# Antibody substitutions against a histidine kinase

The target is a histidine kinase from the Terrabacteria group, possibly a single domain: MKVSIEEISKEQEEEILIRCHEVDDNIHEIVNKLKSDPLIMLGYHHDIVHRIQLSDIYYFEAVDGKVFIYCKDSVYEVKQKLYELEELCKEMKYFRSSKSTVLNIAKISFIHPSISGRFEAVLDNGERIVISRQYVPVLKQMLGL

The starting antibody Fv, with heavy (HC) and light (LC) chains each numbered sequentially: VH: QVQLQESGPGLVKPSETLSLTCTVSGFSSTYYYDHWVRQAPGKGLEWLGVIFYTGSTQYNTPFTSRLTISVDTSKNQFSLKLSSVTAADTAVYYCARQNPRFQWHWGQGTLVTVSS VL: EIVLTQSPDFQSVTPKEKVTITCRASQSVSKFFHWYQQKPDQSPKLLIKHTSELVSGIPSRFSGSGSGTDFTLTINSLEAEDAATYYCQQLILGFITFGQGTKLEIK

Here is the predicted structure of the unmutated complex.
């Protein structure tokens, strides 16, 4: 496959042109990768937009109809609903830990039992997050247990 | 800084109860996970159980009927009781405290011999 | 119920050589896998946490890798002070098991 690059003036719109004999699944996959950056989330703080690496997020939490990203030392609002974030991140190491939380497994340091059949995930920053009983099987499946 | 010290009898008769106390000194937080681990002479490490800051416990499967771990937060101590001991329970017993940042502090270990 | 099997049980090693110790879990433990060093008459010492994370104060010649069921501890240039017994450990859902240990001796 030949790759060509042309510099254009700032007044022109940038574009990517794919020339192929047939639009097959391979071409569709390339186009889908070019249109999205699944490793970046947009978060809002005081109406300022921040680009947030998915790998830096500890969890998402729904509070009073709003959804927030929790990072190590910062919190951002997102426009997506929690179930949309769960679906977006389903092929990654995230899982729903409760009705209000989607948790990044990569940030978990350890997990231990808590009261009433719940578990507690201790994150690598020392923060403790409850895992509701109904979501414990999901966690076990995500860990390959 | 954080120091752990095991104490208790070094000799226990068969069928009796092995009882050890771990005293923790130094700065501590509210959230600790307190473990007991043993090592028979010439053998590997064997985890016995843990007590969580909530008072809940988890015991290694072979010990569920004989083991009790407890904590006295006012004295900054936690304890091990192992009932109905045999010679197979002869080991060096270690206490260890784990914190939420996955930092571990170990005692020096104490040998407990089970013999008549 | 998770069994950790180390290999080898014993190894006699020349200083400055690379040493590799493996550990296999009977089922997946994800990243919740750790390595300990124990010198004679001493308590265990954590070397590597969460598969590959070097604990503060541990020399950079130590490294860990693996995932799921197969894990490796590597000592890139063995020093005399590294003569010890090494244990792998899993900690998942509050339960701990240790491997049987690997004893390293200096030739």
């Amino acid at each position: 496959m030949k790759v060509s690059i042309e510099e254009i003036s700032k007044e022109q719109e940038e574009e990517i042109l794919i020339r192929c004999h047939e639009v097959d699944d391979n071409i569709h996959e390339i186009v889908n990768k070019l249109k999205s950056d699944p490793l970046i989330m947009l978060g809002y703080h005081h109406d300022i937009v921040h680009r947030i690496q998915l790998s830096d997020i500890y969890y998402f939490e729904a509070v009073d109809g709003k959804v927030f990203i929790y990072c190590k030392d910062s919190v951002y609002e997102v426009k997506q609903k929690l179930y949309e974030l769960e679906e977006l991140c389903k092929e990654m190491k995230y899982f729903r830990s409760s009705k209000s939380t989607v948790l990044n497994i990569a940030k978990i340091s350890f997990i231990h039992p808590s009261i009433s059949g719940r578990f507690e995930a201790v994150l690598d920053n020392g923060e403790r997050i409850v895992i509701s009983r109904q979501y414990v099987p999901v966690l076990k499946q995500m860990l390959g247990l | 800084q954080v120091q752990l010290q095991e104490s208790g009898p070094g000799l226990v008769k068969p069928s009796e109860t092995l009882s050890l106390t771990c005293t923790v000194s130094g700065f501590s937080s509210t959230y600790y996970y307190d473990h007991w681990v043993r090592q028979a002479p010439g053998k590997g490490l064997e985890w016995l159980g843990v007590i969580f800051y909530t008072g809940s416990t988890q015991y290694n499967t072979p010990f569920t009927s004989r083991l009790t771990i407890s904590v006295d937060t006012s004295k900054n101590q936690f304890s091990l009781k192992l009932s109905s001991v045999t010679a197979a329970d002869t080991a060096v017993y270690y206490c260890a405290r784990q914190n939420p940042r996955f930092q571990w502090h170990w005692g020096q270990g104490t040998l407990v011999t089970v013999s008549s | 119920e998770i069994v950790l099997t180390q290999s080898p049980d014993f190894q006699s090693v020349t200083p400055k050589e690379k040493v590799t110790i493996t550990c296999r879990a009977s089922q997946s433990v994800s990243k919740f896998f750790h390595w300990y060093q124990q010198k004679p008459d001493q308590s265990p010492k954590l070397l590597i946490k969460h598969t590959s994370e070097l604990v503060s104060g541990i020399p950079s010649r130590f490294s860990g890798s693996g995932s799921g069921t197969d894990f490796t501890l590597t000592i890139n240039s063995l020093e005399a002070e590294d003569a010890a017994t090494y244990y792998c450990q899993q900690l998942i859902l509050g339960f701990i098991t240790f491997g049987q240990g690997t004893k390293l001796e200096i030739k």

All structures and binding outcomes here are computed predictions, not measurements.

## HC F52->T

Problem: HC F52, in CDR-H2, rests against target H112 and P113. What does threonine do here?

Solution: Predicted affinity falls sharply, with no reliable pose, so the start remains the baseline. Threonine is probably too small to cover this patch.

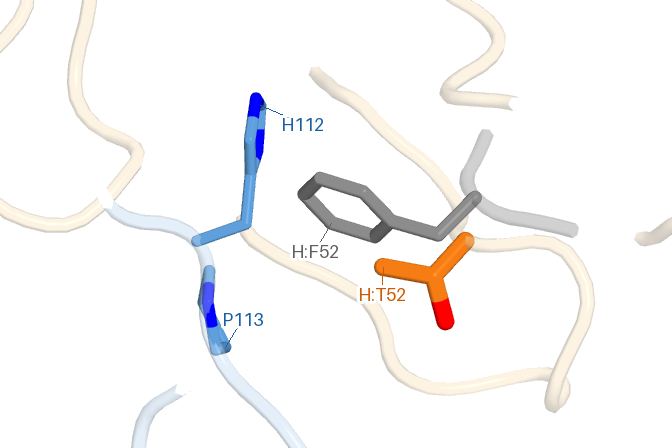
HC F52->T beside target H112 and P113, with the old side chain gray, the new one orange and target residues blue. The close-ups each come from a single predicted structure, whose polar contacts are dashed; only those that persist from model to model count as bonds in the text.

## LC S30->L

Problem: LC S30, in CDR-L1, grazes target L143. How does leucine compare?

Solution: It is predicted to be harmless but is not kept. LC L30, I92 and L93 all gain packing against target L143, while LC I92 leaves target L145, perhaps offsetting the gain.

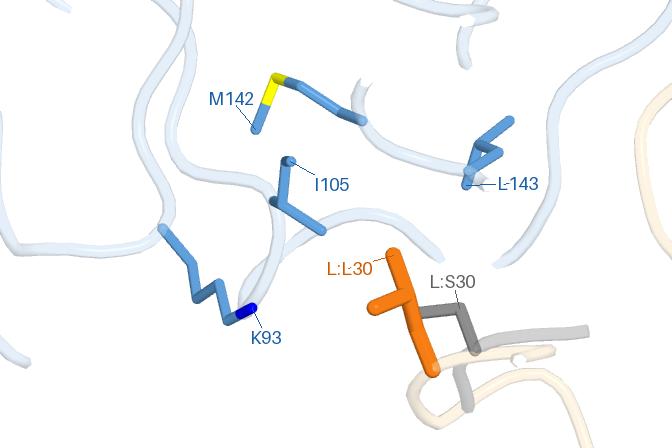
LC S30->L near target I105, M142 and L143.

## HC Q58->L + HC P100->I + LC Q27->Y + LC L93->V

Problem: HC Q58 meets target P113, HC P100 meets target G126, and LC Q27 skims target L145. LC L93 nestles against target I111, F119 and K140. What happens when all four change?

Solution: The design scores far below the baseline and is dropped. Without a dependable pose, no single substitution can be blamed.

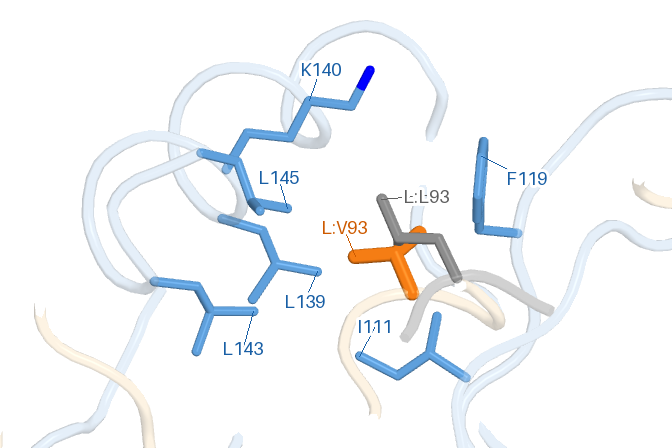
LC L93->V among target I111, F119 and K140.

## HC Y33->I + HC F102->W

Problem: HC Y33 (CDR-H1) contacts target F110 and H112, and HC F102 (CDR-H3) also meets target F110. What if one ring goes and the other grows?

Solution: The pair is predicted to impair binding severely, gives no trustworthy pose and is discarded. Either substitution could upset the aromatic packing around target F110.

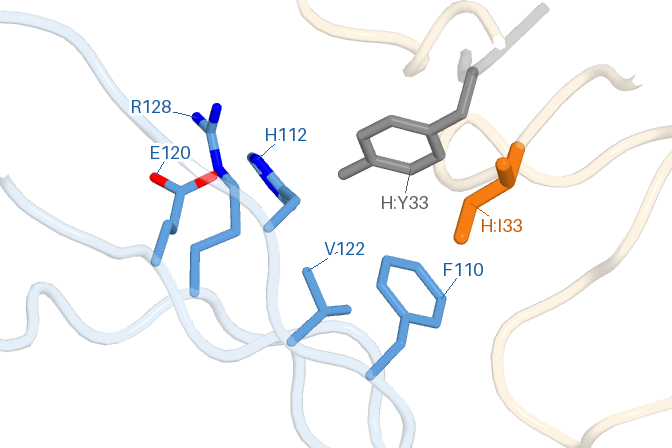
HC Y33->I beside target F110 and H112.

## HC Q98->L

Problem: HC Q98, in CDR-H3, lies against target F110. How does leucine fare?

Solution: Predicted affinity rises, and this design becomes the baseline. HC L98 keeps the contact, and LC L91 now joins it on target F110. A hydrocarbon side chain likely suits that ring better than an amide, which is costly to remove from water.

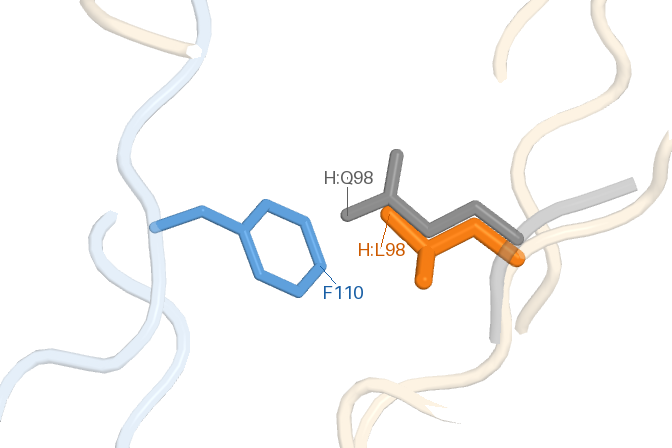
HC Q98->L beside target F110.

## HC Y31->D + HC N99->F

Problem: HC Y31 (CDR-H1) leans on and hydrogen-bonds to target R128, while HC N99 (CDR-H3) brushes target F110. What do aspartate and phenylalanine bring?

Solution: Predicted affinity holds steady, and the baseline stays. HC D31 forms a salt bridge with target R128, but HC F99 still hardly reaches target F110. Gains elsewhere, including HC P100 against target V122, may be cancelled by losses such as HC F102's packing on target F110.

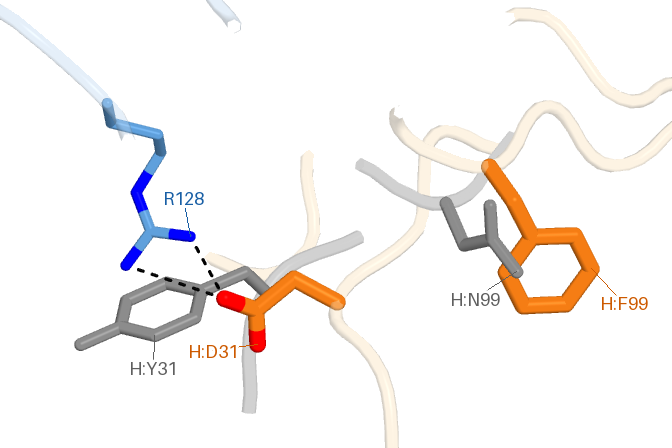
HC Y31->D + HC N99->F with target R128.

## HC Y31->L + HC Y33->F + LC S30->K + LC G94->R

Problem: HC Y31 hydrogen-bonds to target R128, HC Y33 contacts target F110 and H112, and LC S30 grazes target L143. LC G94 (CDR-L3) shares a backbone hydrogen bond with target I111. How does this set compare?

Solution: It is predicted to destabilize the complex greatly and is rejected. No reliable pose emerges. Arginine might crowd the backbone pairing that glycine allows, though its effect is not isolated.

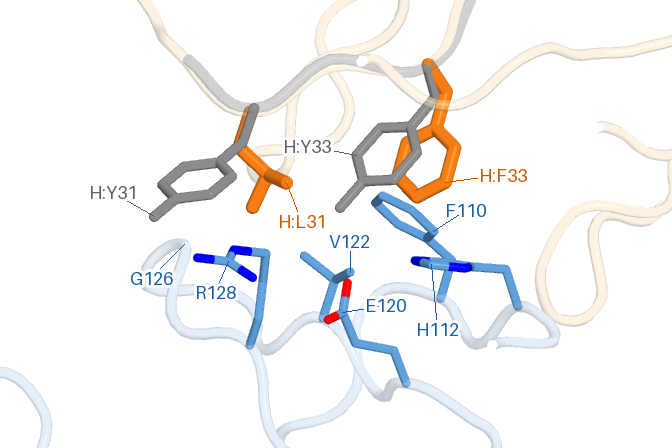
HC Y33->F + HC Y31->L laid onto the baseline pose near target F110, H112 and R128.

## LC I92->M

Problem: LC I92, in CDR-L3, touches target L145. Does methionine make a difference?

Solution: The design scores about level with the baseline, which stands. Methionine keeps the contact, suggesting that either hydrophobic shape serves.

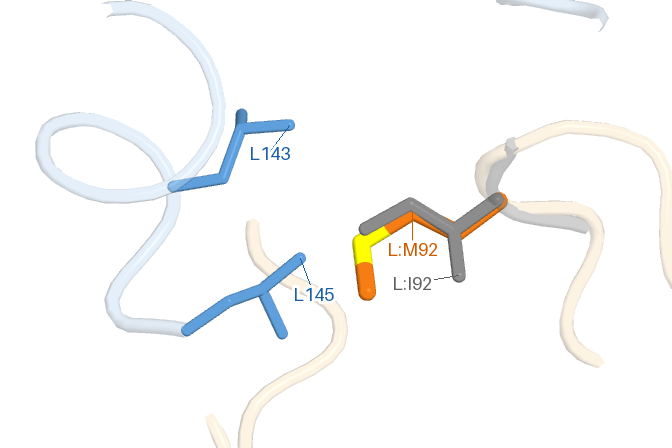
LC I92->M beside target L143 and L145.

## HC R101->K + LC L93->M

Problem: HC R101 (CDR-H3) rests on target N125 and hydrogen-bonds to its backbone. In this baseline, LC L93 contacts target I111, F119 and L145 and pairs with the backbone of target I111. What follows from these substitutions?

Solution: Together they are predicted to be harmless, but neither is kept. HC K101 loses the hydrogen bond yet touches target N125 and G126. LC M93 trades target L145 for K140 and keeps the rest. Similar chemistry probably preserves the fit.

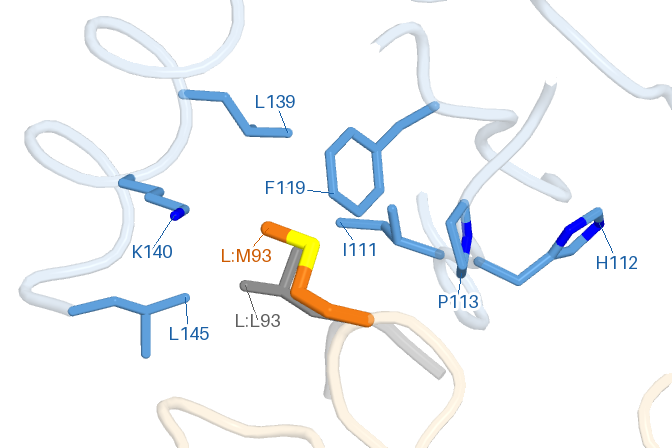
LC L93->M among target I111, F119, K140 and L145.

## HC Y53->F + HC S56->R + LC L93->I + LC G94->L

Problem: In CDR-H2, HC Y53 hydrogen-bonds to target E120 and R128, and HC S56 skims target I115. LC L93 and G94 pair with the backbone of target I111, the leucine also filling space beside target F119 and L145. What is the combined effect?

Solution: Predicted affinity falls steeply, leaving no credible pose, and the baseline stays. Losing the tyrosine hydroxyl and crowding the backbone pairing are both plausible causes.

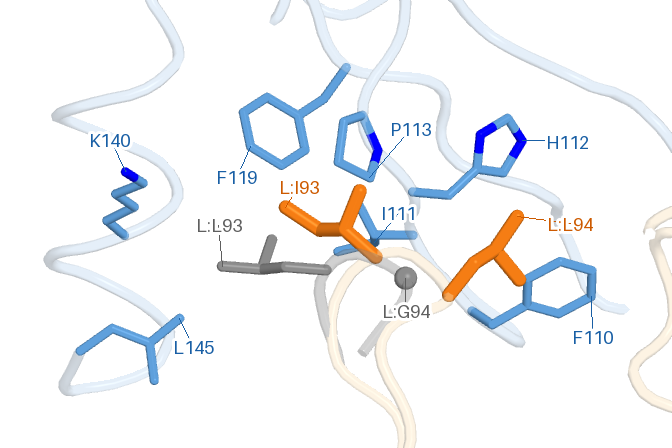
LC L93->I + LC G94->L laid onto the baseline pose near target I111 and F119.

## HC Q58->L

Problem: HC Q58, in CDR-H2, sits against target P113. What does leucine do alone?

Solution: Predicted affinity is essentially unchanged, so glutamine stays. Leucine makes the same contact, suggesting that the earlier loss involving this substitution depends on its companions.

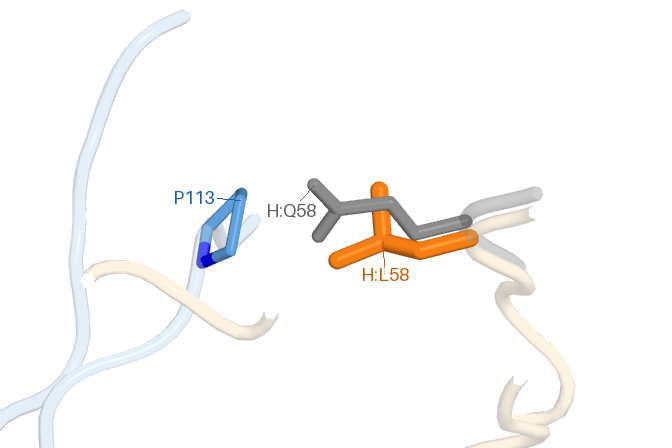
HC Q58->L beside target P113.

## LC F32->Q + LC G94->T

Problem: LC F32 (CDR-L1) spans target I108, S109, F110 and L143, while LC G94 pairs with target I111. How do two polar replacements fare?

Solution: They are predicted to be very harmful together and are dropped. The pose is uncertain, but lost aromatic packing or a branched side chain at the backbone pairing could be responsible.

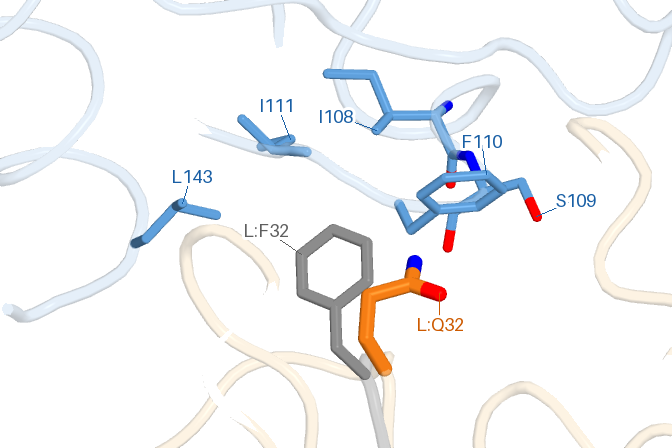
LC F32->Q laid onto the baseline pose near target I108, S109, F110 and L143.

## HC F52->Y + HC S56->V

Problem: HC F52 now rests on target H112, and HC S56 only brushes target I115. What do tyrosine and valine change?

Solution: The pair is predicted to improve binding and enters the baseline. HC Y52 covers target H112 and P113, and HC V56 meets target S114 and I115. LC L93 gains target K140, while LC L91 loosens from target F110. Broader CDR-H2 packing likely helps, though neither substitution can be credited alone.

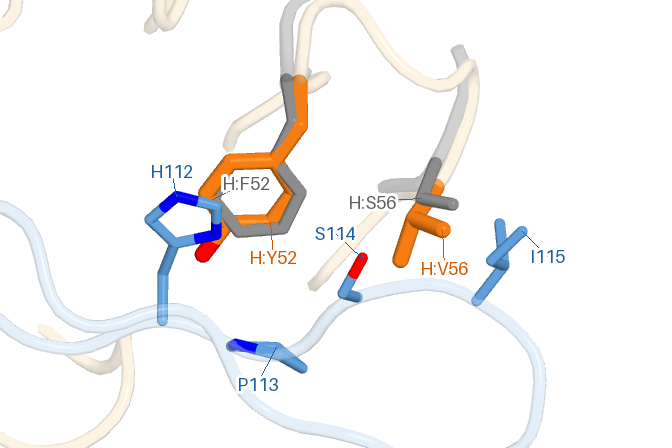
HC F52->Y + HC S56->V along target H112, P113, S114 and I115.

## HC P100->A + LC S28->R + LC T51->I + LC L91->W

Problem: HC P100 (CDR-H3) touches target G126, and LC S28 (CDR-L1) skims target L143 to L145. LC T51 (CDR-L2) makes no lasting contact, and LC L91 (CDR-L3) grazes target F110 and I111. Where does this design land?

Solution: It scores above the baseline and replaces it. LC W91 packs against target F110, HC A100 retains target G126, LC R28 stays peripheral, and LC I51 still lacks steady contact. LC K31 gains a hydrogen bond to the backbone of target I105 and LC F32 reaches target I111, while LC H50 loses a hydrogen bond to target S109. Fuller enclosure of target F110 may explain the gain, but tryptophan is not tested alone.

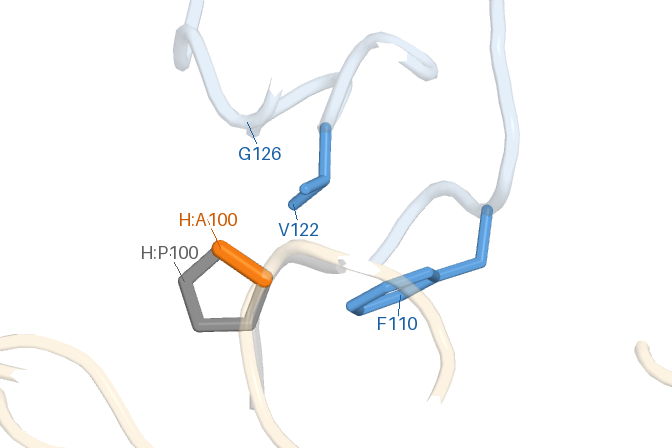
HC P100->A near target F110, V122 and G126.

## LC F32->L

Problem: LC F32 lies across target I108, S109, F110, I111 and L143. How does leucine compare?

Solution: Predicted affinity falls a long way, so phenylalanine stays. Leucine keeps only target F110 and I111. LC K31 also loses its bond to target I105, and LC L93 its packing on target I111. Hydrophobicity alone seems insufficient without the ring's breadth.

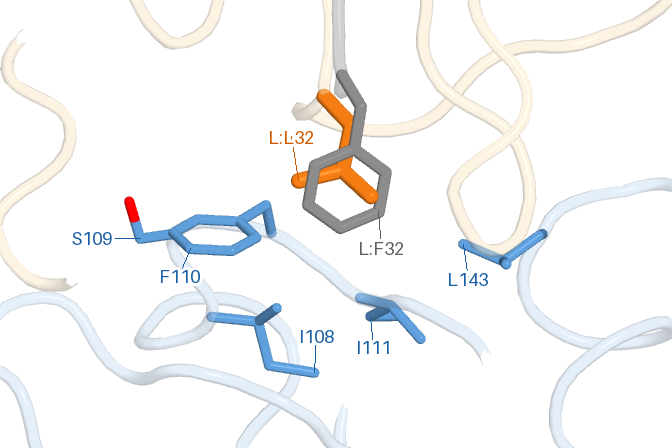
LC F32->L beside target I108, S109, F110, I111 and L143.

## HC Y33->F + HC Y52->N + HC F102->I + LC G94->N

Problem: HC Y33 contacts target F110 and H112, HC Y52 covers target H112 and P113, HC F102 meets target F110, and LC G94 pairs with target I111. What results from changing them together?

Solution: The design is predicted to destabilize the complex severely and is set aside. With no reliable pose, lost rings and a disturbed backbone pairing remain only possible explanations.

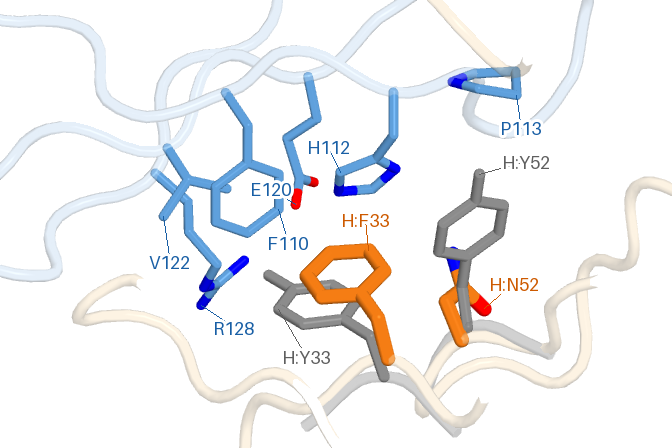
HC Y33->F + HC Y52->N laid onto the baseline pose near target F110, H112 and P113.

## The final design and what the predictions favor

The best design scores far above the start and carries HC F52->Y + HC S56->V + HC Q98->L + HC P100->A + LC S28->R + LC T51->I + LC L91->W.

Its sequence: VH: QVQLQESGPGLVKPSETLSLTCTVSGFSSTYYYDHWVRQAPGKGLEWLGVIYYTGVTQYNTPFTSRLTISVDTSKNQFSLKLSSVTAADTAVYYCARLNARFQWHWGQGTLVTVSS VL: EIVLTQSPDFQSVTPKEKVTITCRASQRVSKFFHWYQQKPDQSPKLLIKHISELVSGIPSRFSGSGSGTDFTLTINSLEAEDAATYYCQQWILGFITFGQGTKLEIK

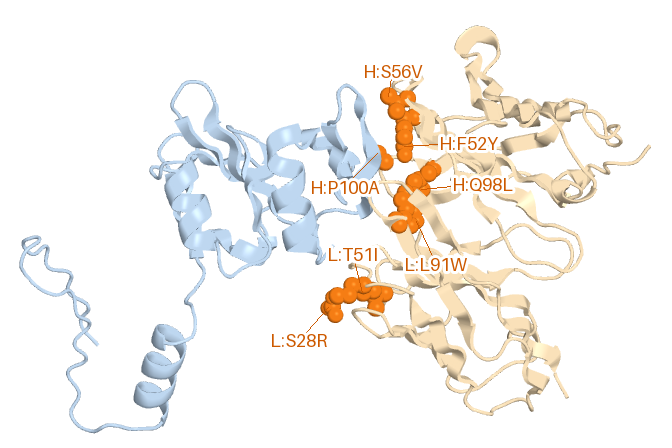
The final complex, with the target pale blue, the binder pale orange and substituted side chains as orange spheres.

The predictions favor a hydrophobic, largely aromatic enclosure of target F110, built from HC Y33, L98 and F102 with LC F32 and W91. Single substitutions directly support HC L98 and LC F32. An aromatic at HC 52 suits target H112 and P113, possibly aided by HC V56 against target I115.

Polar contacts surround this core: HC Y31 and Y53 bond to target R128, HC Y53 also to target E120, and LC K31 and H50 to the target backbone. LC 93 accepts leucine or methionine, while the hydrophobic swaps at HC 58, LC 30 and LC 92 bring no predicted gain.

The predictions argue against removing the rings at HC 52 and LC 32. They also favor leaving LC G94 paired with target I111, since every design replacing it scores far lower, though always alongside other substitutions.